Researcher: The target is corrinoid adenosyltransferase from Bacteriovoracales: MAKSKVYTRSGDKGQTGLVGGSRISKGSDLIDLYGEVDELNSHLGVATTLINDKALLEDLHTIQVKLFDLGSNLACEVEKRLQFKLPQLSKQDVDWLEQKIDKLDTELEPLKYFVLPGGSQACAVLHVCRTVCRRVERKMVAHLAVEDTPESSREYINRLSDYFFVLSRYINKVEGKAEIYWVPKKD

The starting nanobody, numbered sequentially along its chain, is: EVQLVESGGGLVQPGRSLTLSCAASGFTFDKYIMGWYRQAPGKQRELVAAIANEGTLYADSVKGRFTISRDNAKNSIYLQMNSLRPEDTALYYCARIRYPGDLGSSLVWGQGTQVTVSS

The predicted pose of the binder on its target:
């Protein structure tokens, strides 16, 4: 029986190959970070199954491509990223997110209280995306030196969490779901 | 670019008052919750007060003494600090926030303004 080409046995011993074939001395941190971005992108995939607006789906697929680009760079030694011509995030990608946030904000009411996640199913999943996105950012800050950090990636991940928050509010609005507020009890 | 600029800190005697200000720019101000955090030497940053457009939240240690307010026309928030105590000594930060317990690097922070309460 022929063995599938899609697996190797090098990972069976707790080691995995990086893009470019090099092994890293901090493999557990970088593999964890790549895995966190992959998880975020997977949750975003769930969100796309719950959203029917074609323009929003195009935006979300663009984000999924950028998250794949980010993951590929995180799994690659810094010196080899340009050698393999991996796609890079740029300031334009951050600007794009900001423009999308600003457009969504024009459709939303001022935020009256803290918002609990919930309402529509898509809103709830987008909040999962938001919190995983924040975990990715915390791990990037904790584990990557500035010189090892892919260009614009910290800004992109930071802005992306804002995008998911604003989109979650927008989705509840267009689906006719009330926002769920957290209002602290007075003394 | 998002900018938050704190001001109004200083050295004051216990029992006195200060007003902190934070001017914000670079985002749609009324779509965000704003807050004041503080960090005393050797301690973690903690939430002091937060303000949405209609709701406020205070840490138990400052309830009744501190008042947060916002002016959307000026893109600003304020913290009126009355009956100041030495334990209020800290670097005070303005922040754009989504949840009261969010202390991570993903918050947008100002540079801080120092408040020192001593005799």
């Amino acid at each position: 029986m022929a063995k599938s080409k899609v697996y190797t046995r090098s990972g069976d011993k707790g080691q995995t190959g990086l893009v470019g074939g090099s092994r890293i001395s901090k493999g557990s941190d970088l593999i964890d970070l790549y895995g966190e971005v992959d998880e975020l992108n997977s949750h975003l995939g769930v969100a796309t199954t719950l959203i029917n607006d074609k323009a929003l789906l195009e935006d979300l697929h663009t984000i999924q491509v950028k998250l794949f680009d980010l993951g590929s760079n995180l799994a690659c030694e810094v010196e080899k990223r340009l050698q393999f011509k991996l796609p890079q995030l740029s300031k334009q990608d951050v600007d794009w997110l900001e423009q999308k946030i600003d457009k969504l904000d024009t459709e939303l009411e001022p935020l009256k209280y803290f918002v609990l996640p919930g309402g529509s199913q898509a809103c709830a999943v987008l909040h999962v995306c938001r919190t995983v996105c924040r975990r990715v950012e915390r791990k990037m800050v904790a584990h990557l030196a500035v010189e090892d950090t892919p260009e614009s990636s910290r800004e992109y991940i930071n802005r992306l969490s804002d995008y998911f928050f604003v989109l979650s509010r927008y989705i509840n609005k267009v689906e006719g779901k009330a926002e769920i507020y957290w209002v602290p009890k007075k003394d | 670019e998002v900018q938050l600029v704190e001001s109004g800190g200083g050295l004051v005697q216990p029992g006195r008052s200060l007003t902190l200000s934070c001017a914000a720019s670079g985002f749609t101000f009324d779509k965000y919750i704003m807050g004041w955090y503080r960090q005393a030497p050797g301690k973690q940053r903690e939430l002091v007060a937060a303000i949405a457009n209609e709701g406020t939240l205070y840490a138990d240690s400052v309830k009744g003494r501190f008042t947060i307010s916002r002016d959307n026309a000026k893109n600003s928030i304020y913290l009126q600090m009355n009956s100041l105590r030495p334990e209020d000594t800290a670097l005070y930060y303005c922040a754009r926030i989504r949840y009261p317990g969010d202390l991570g690097s993903s918050l947008v922070w100002g540079q801080g303004t120092q408040v020192t309460v001593s005799s």

Modeller: However plausible they look, all the structures and binding effects here are computed, not measured.

Researcher: Imagine a mutant differing from this binder only by I97A, in CDR3. How does its affinity compare?

Modeller: It is predicted to be higher, so this becomes the parent. I97 rests on target F114, whereas alanine has no steady partner. Binder R98 gains a salt bridge to target D105 and binder Y99 reaches target H127, though CDR1 loses some contacts. Removing bulk may let CDR3 settle better.

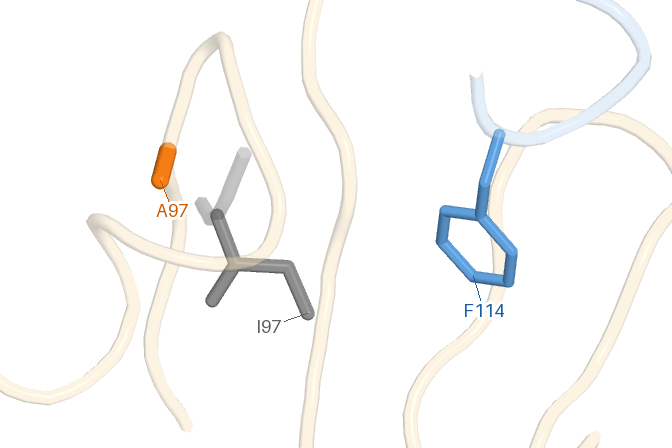
I97A beside target F114, with the old side chain gray, the new one orange and target residues blue. Each close-up shows one of several predicted models, with close polar atoms joined by dashes; some don't hold up in repeat predictions, and the text doesn't count them.

Researcher: Any binding benefit from K31W in CDR1 with L107R in CDR3?

Modeller: Yes, a predicted benefit, and both carry forward. Tryptophan trades lysine's hydrogen bonds to the target backbone for broad packing across target D105, L108, E109 and P110. Arginine keeps leucine's contacts with target E137 and N158 and adds a salt bridge to E137. Either swap could be responsible.

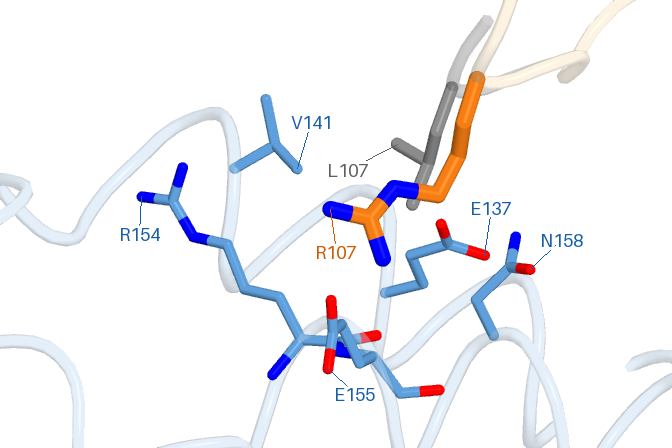
L107R with target E137, V141 and N158.

Researcher: How is binding affected by I33W in CDR1 with D102G in CDR3?

Modeller: Very negatively in the prediction, so the parent stays. Glycine gives up salt bridges to target R130 and R134. W33 reaches target L111 as well as F114, but binder N53 loses its backbone pairing with L111. Lost charge and crowding may both contribute.

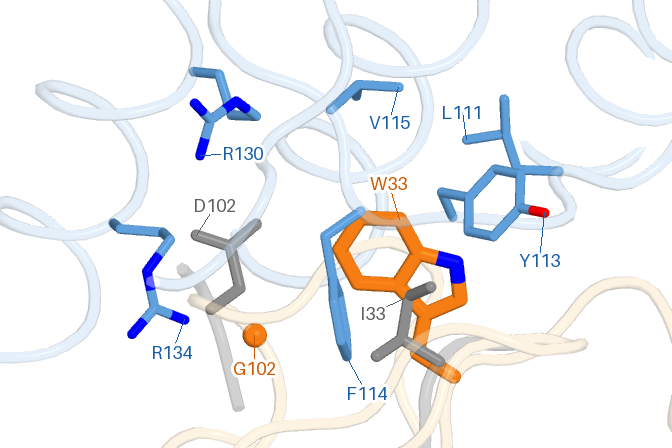
I33W and D102G with target L111, F114, R130 and R134.

Researcher: Suppose the parent takes D102Y and S105D, both in CDR3. How does affinity compare?

Modeller: It is predicted to be far lower. The pose shifts, and Y102 leaves target R130 and R134 for the patch around V115, H127 and F165. D105 in the binder replaces a backbone hydrogen bond to target R134 with salt bridges to R134 and R138, apparently too little compensation.

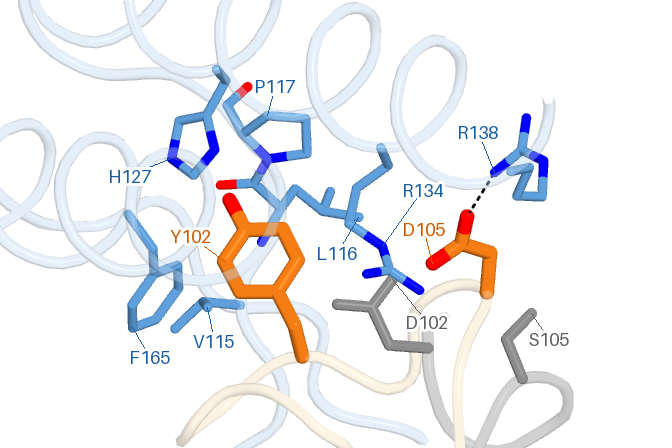
D102Y and S105D near target H127, R134 and R138, with the old binder laid onto the new pose.

Researcher: Any benefit from W31Y with R107Q?

Modeller: No predicted benefit or harm, so the parent stands. Y31 covers less of the target but hydrogen-bonds to its backbone at D105 and L108. Q107 exchanges the salt bridge to target E137 for a hydrogen bond. The new polar contacts may offset the losses.

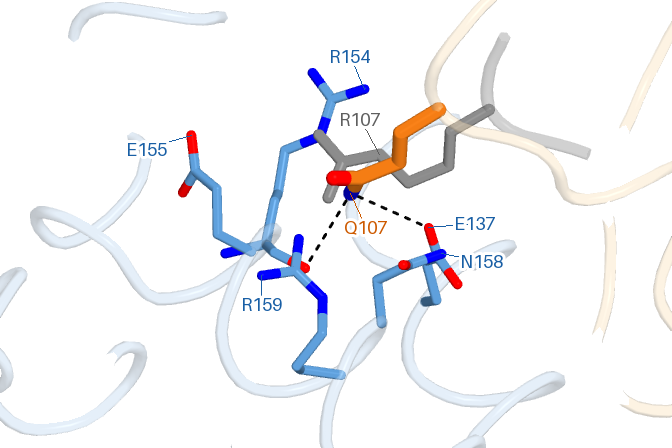
R107Q with target E137, R154 and N158.

Researcher: How is binding affected by S106T, in CDR3?

Modeller: Hardly at all, as modelled, and serine stays. It only grazes target R134, and threonine finds no lasting contact, so the extra methyl seems to have little to do.

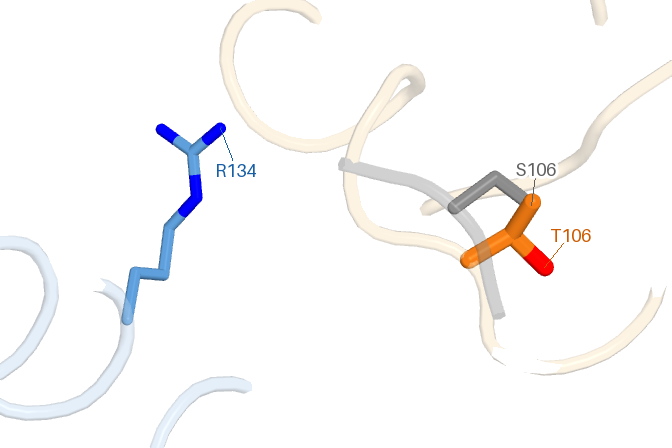
S106T beside target R134.

Researcher: Picture the parent with L57K in CDR2 and P100L in CDR3. What happens to affinity?

Modeller: Predicted affinity rises, making this mutant the parent. Position 57 still lies against target F114 and W182, and position 100 against F114. The contacts explain neither the gain nor which swap supplies it.

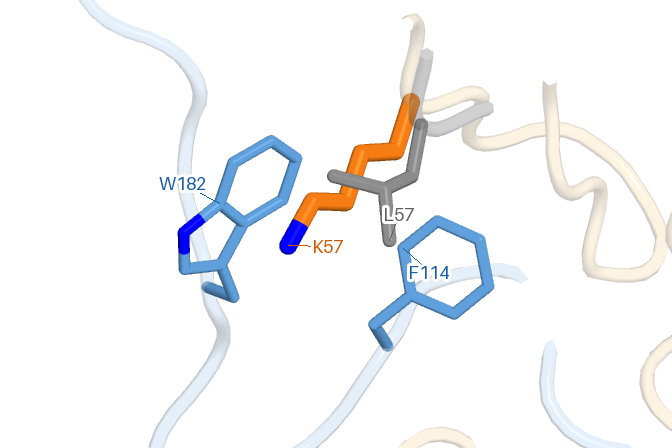
L57K with target F114 and W182.

Researcher: Does binding benefit from I33P with N53S, in CDR2?

Modeller: No, the pair is a severe predicted liability. In the parent, I33 touches target F114 and N53 hydrogen-bonds to the backbone of target L111. The mutant cannot be placed reliably, so its contacts are unknown. Proline may distort the backbone, or serine may be too short.

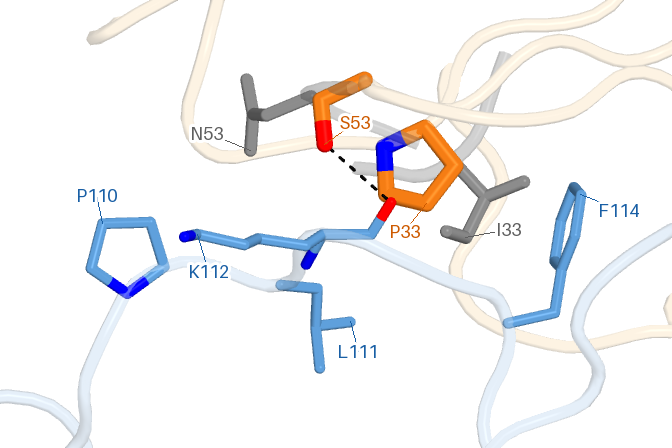
N53S and I33P with target L111, K112 and F114.

Researcher: What does I51Y in CDR2, together with S106D, do to binding?

Modeller: It weakens predicted binding. Before and after, position 51 only brushes target F114, and 106 only brushes target R134. These contacts don't account for the loss.

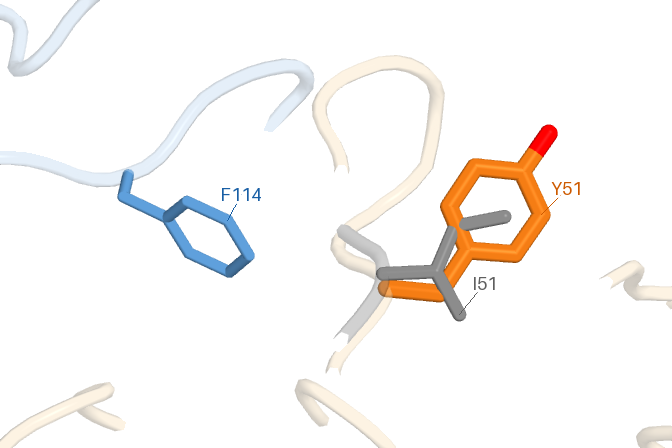
I51Y beside target F114.

Researcher: If the only difference is D30Y, in CDR1, how does affinity compare?

Modeller: It is predicted to be comparable, and D30 stays. Both side chains lean on target P110, and the ring finds no additional partner.

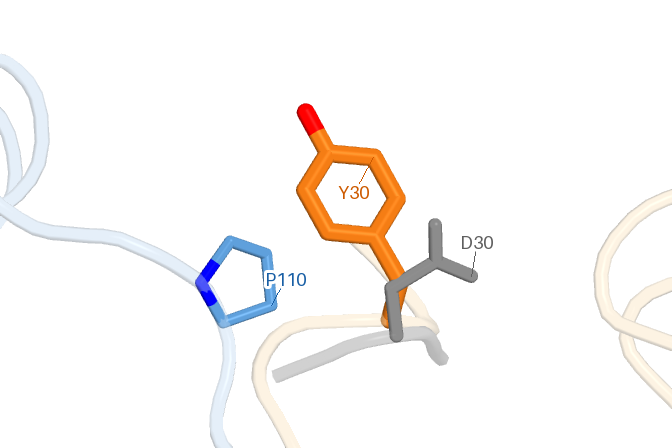
D30Y beside target P110.

Researcher: Any gain from A52Q and G55W, both in CDR2?

Modeller: None. Predicted binding is far worse, with no trustworthy pose. The parent's A52 fits against target Y113 and F114, while its G55 pairs backbones with target K112. Larger side chains may prevent that close approach.

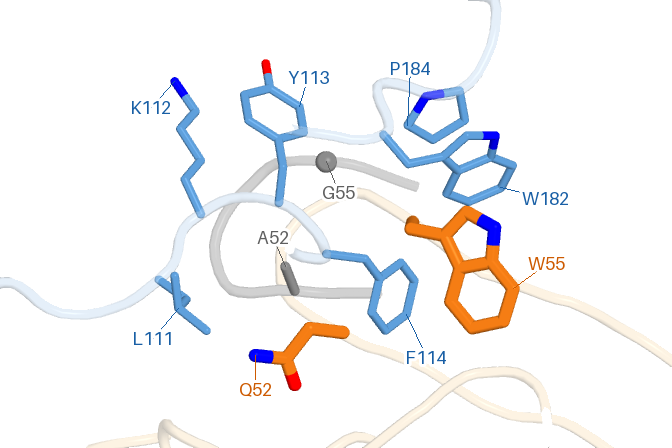
A52Q and G55W with target K112, Y113, F114 and W182.

Researcher: How does binding respond to E54G in CDR2 with R98P in CDR3?

Modeller: It is predicted to fall sharply. G54 keeps the backbone bond to target K112 but loses glutamate's packing there and its contacts with target Y113. P98 still touches target F165 but loses arginine's salt bridge to target D105 and packing on D162. Binder N53's backbone pairing also goes, so several losses may add up.

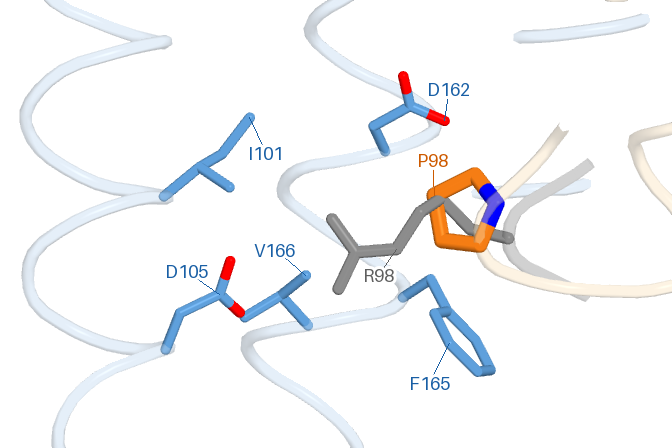
R98P with target D105, D162 and F165.

Researcher: Imagine R98Y with L100P, which restores the starting proline. Where does affinity land?

Modeller: Far below the parent's, by prediction. Position 100 still touches target F114. Y98 retains target F165 but loses target D105 and D162, as proline did. That suggests the arginine matters, although neither mutant changes it alone.

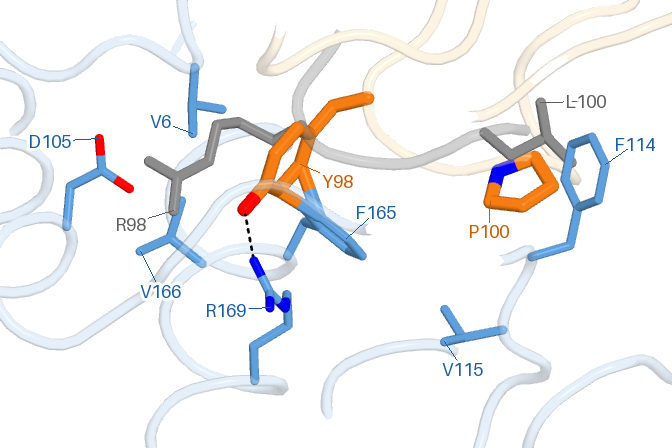
R98Y and L100P with target D105, F114 and F165.

Researcher: Any benefit from A50F in CDR2 with D102W?

Modeller: No, they are a predicted liability. F50 contacts target F114 as alanine does, but W102 forfeits the salt bridges to target R130 and R134 and finds no stable replacement. Every mutant lacking D102 fares worse, which points to its charge, though each carries a second swap.

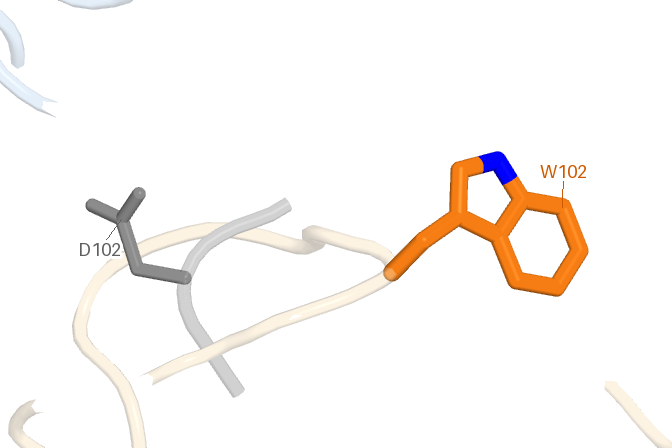
D102W, with the old binder laid onto the new pose and no target residue close enough to draw.

Researcher: How is binding affected by Y99M, in CDR3?

Modeller: Predicted binding barely moves, so tyrosine stays. Methionine covers the same target residues, V115, H127, R130 and F165, and adds P117. Hydrophobic bulk appears sufficient without a ring.

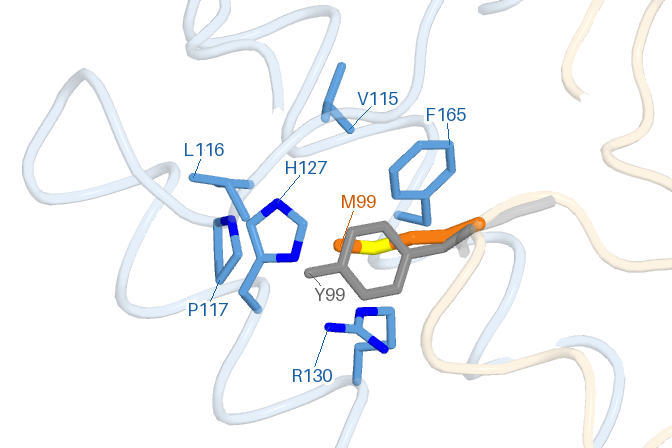
Y99M with target V115, P117, H127, R130 and F165.

Researcher: And how does a mutant with D30I and L100H compare in affinity?

Modeller: It is predicted to be roughly unchanged, and neither swap is kept. Position 30 still meets target P110 and position 100 meets target F114, so both seem fairly tolerant.

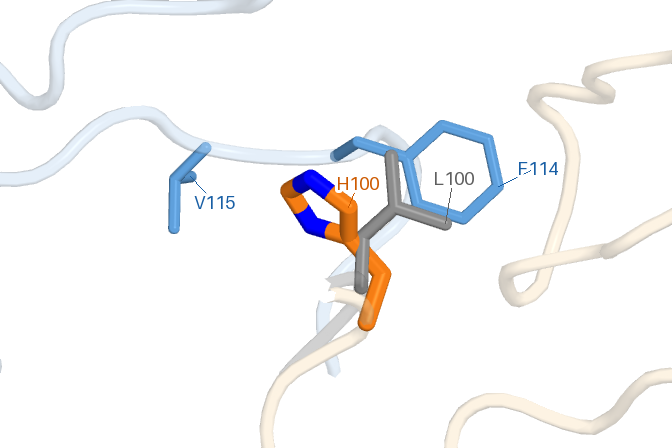
L100H with target F114 and V115.

Researcher: Which design is best overall?

Modeller: The one carrying K31W, L57K, I97A, P100L and L107R. It is predicted to bind far better than the start, with a confidently modelled interface.

Its sequence is: EVQLVESGGGLVQPGRSLTLSCAASGFTFDWYIMGWYRQAPGKQRELVAAIANEGTKYADSVKGRFTISRDNAKNSIYLQMNSLRPEDTALYYCARARYLGDLGSSRVWGQGTQVTVSS

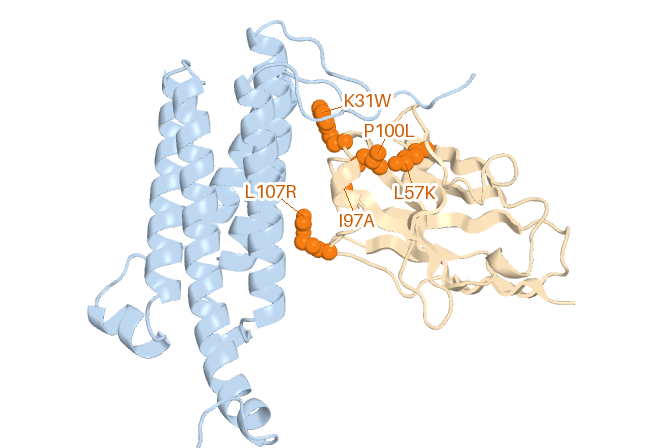
The whole final complex, with the target pale blue, the binder pale orange and side chains that differ from the start as orange spheres.

Researcher: What does this target want from a binder?

Modeller: The predictions favor matched charges in CDR3: arginine at 98 facing target D105, and aspartate at 102 facing target R130 and R134. Position 107 suits arginine, or possibly glutamine, beside target E137. A small residue is favored at 97, and a sizeable hydrophobic one at 99.

They also favor an aromatic residue at binder 31, against target D105 and P110, and a CDR2 backbone paired with target L111 and K112, with binder E54 against target Y113. Binder positions 33, 50, 52, 57 and 100 surround target F114, with lysine at 57 and leucine at 100 favored as a pair. Position 30 tolerates variety.

They argue against removing the charges at 98 or 102, adding bulk at 33, 50, 52 or 55, placing proline at 33, or combining I51Y with S106D. Those warnings all come from paired swaps, so the blame on any single position remains an inference.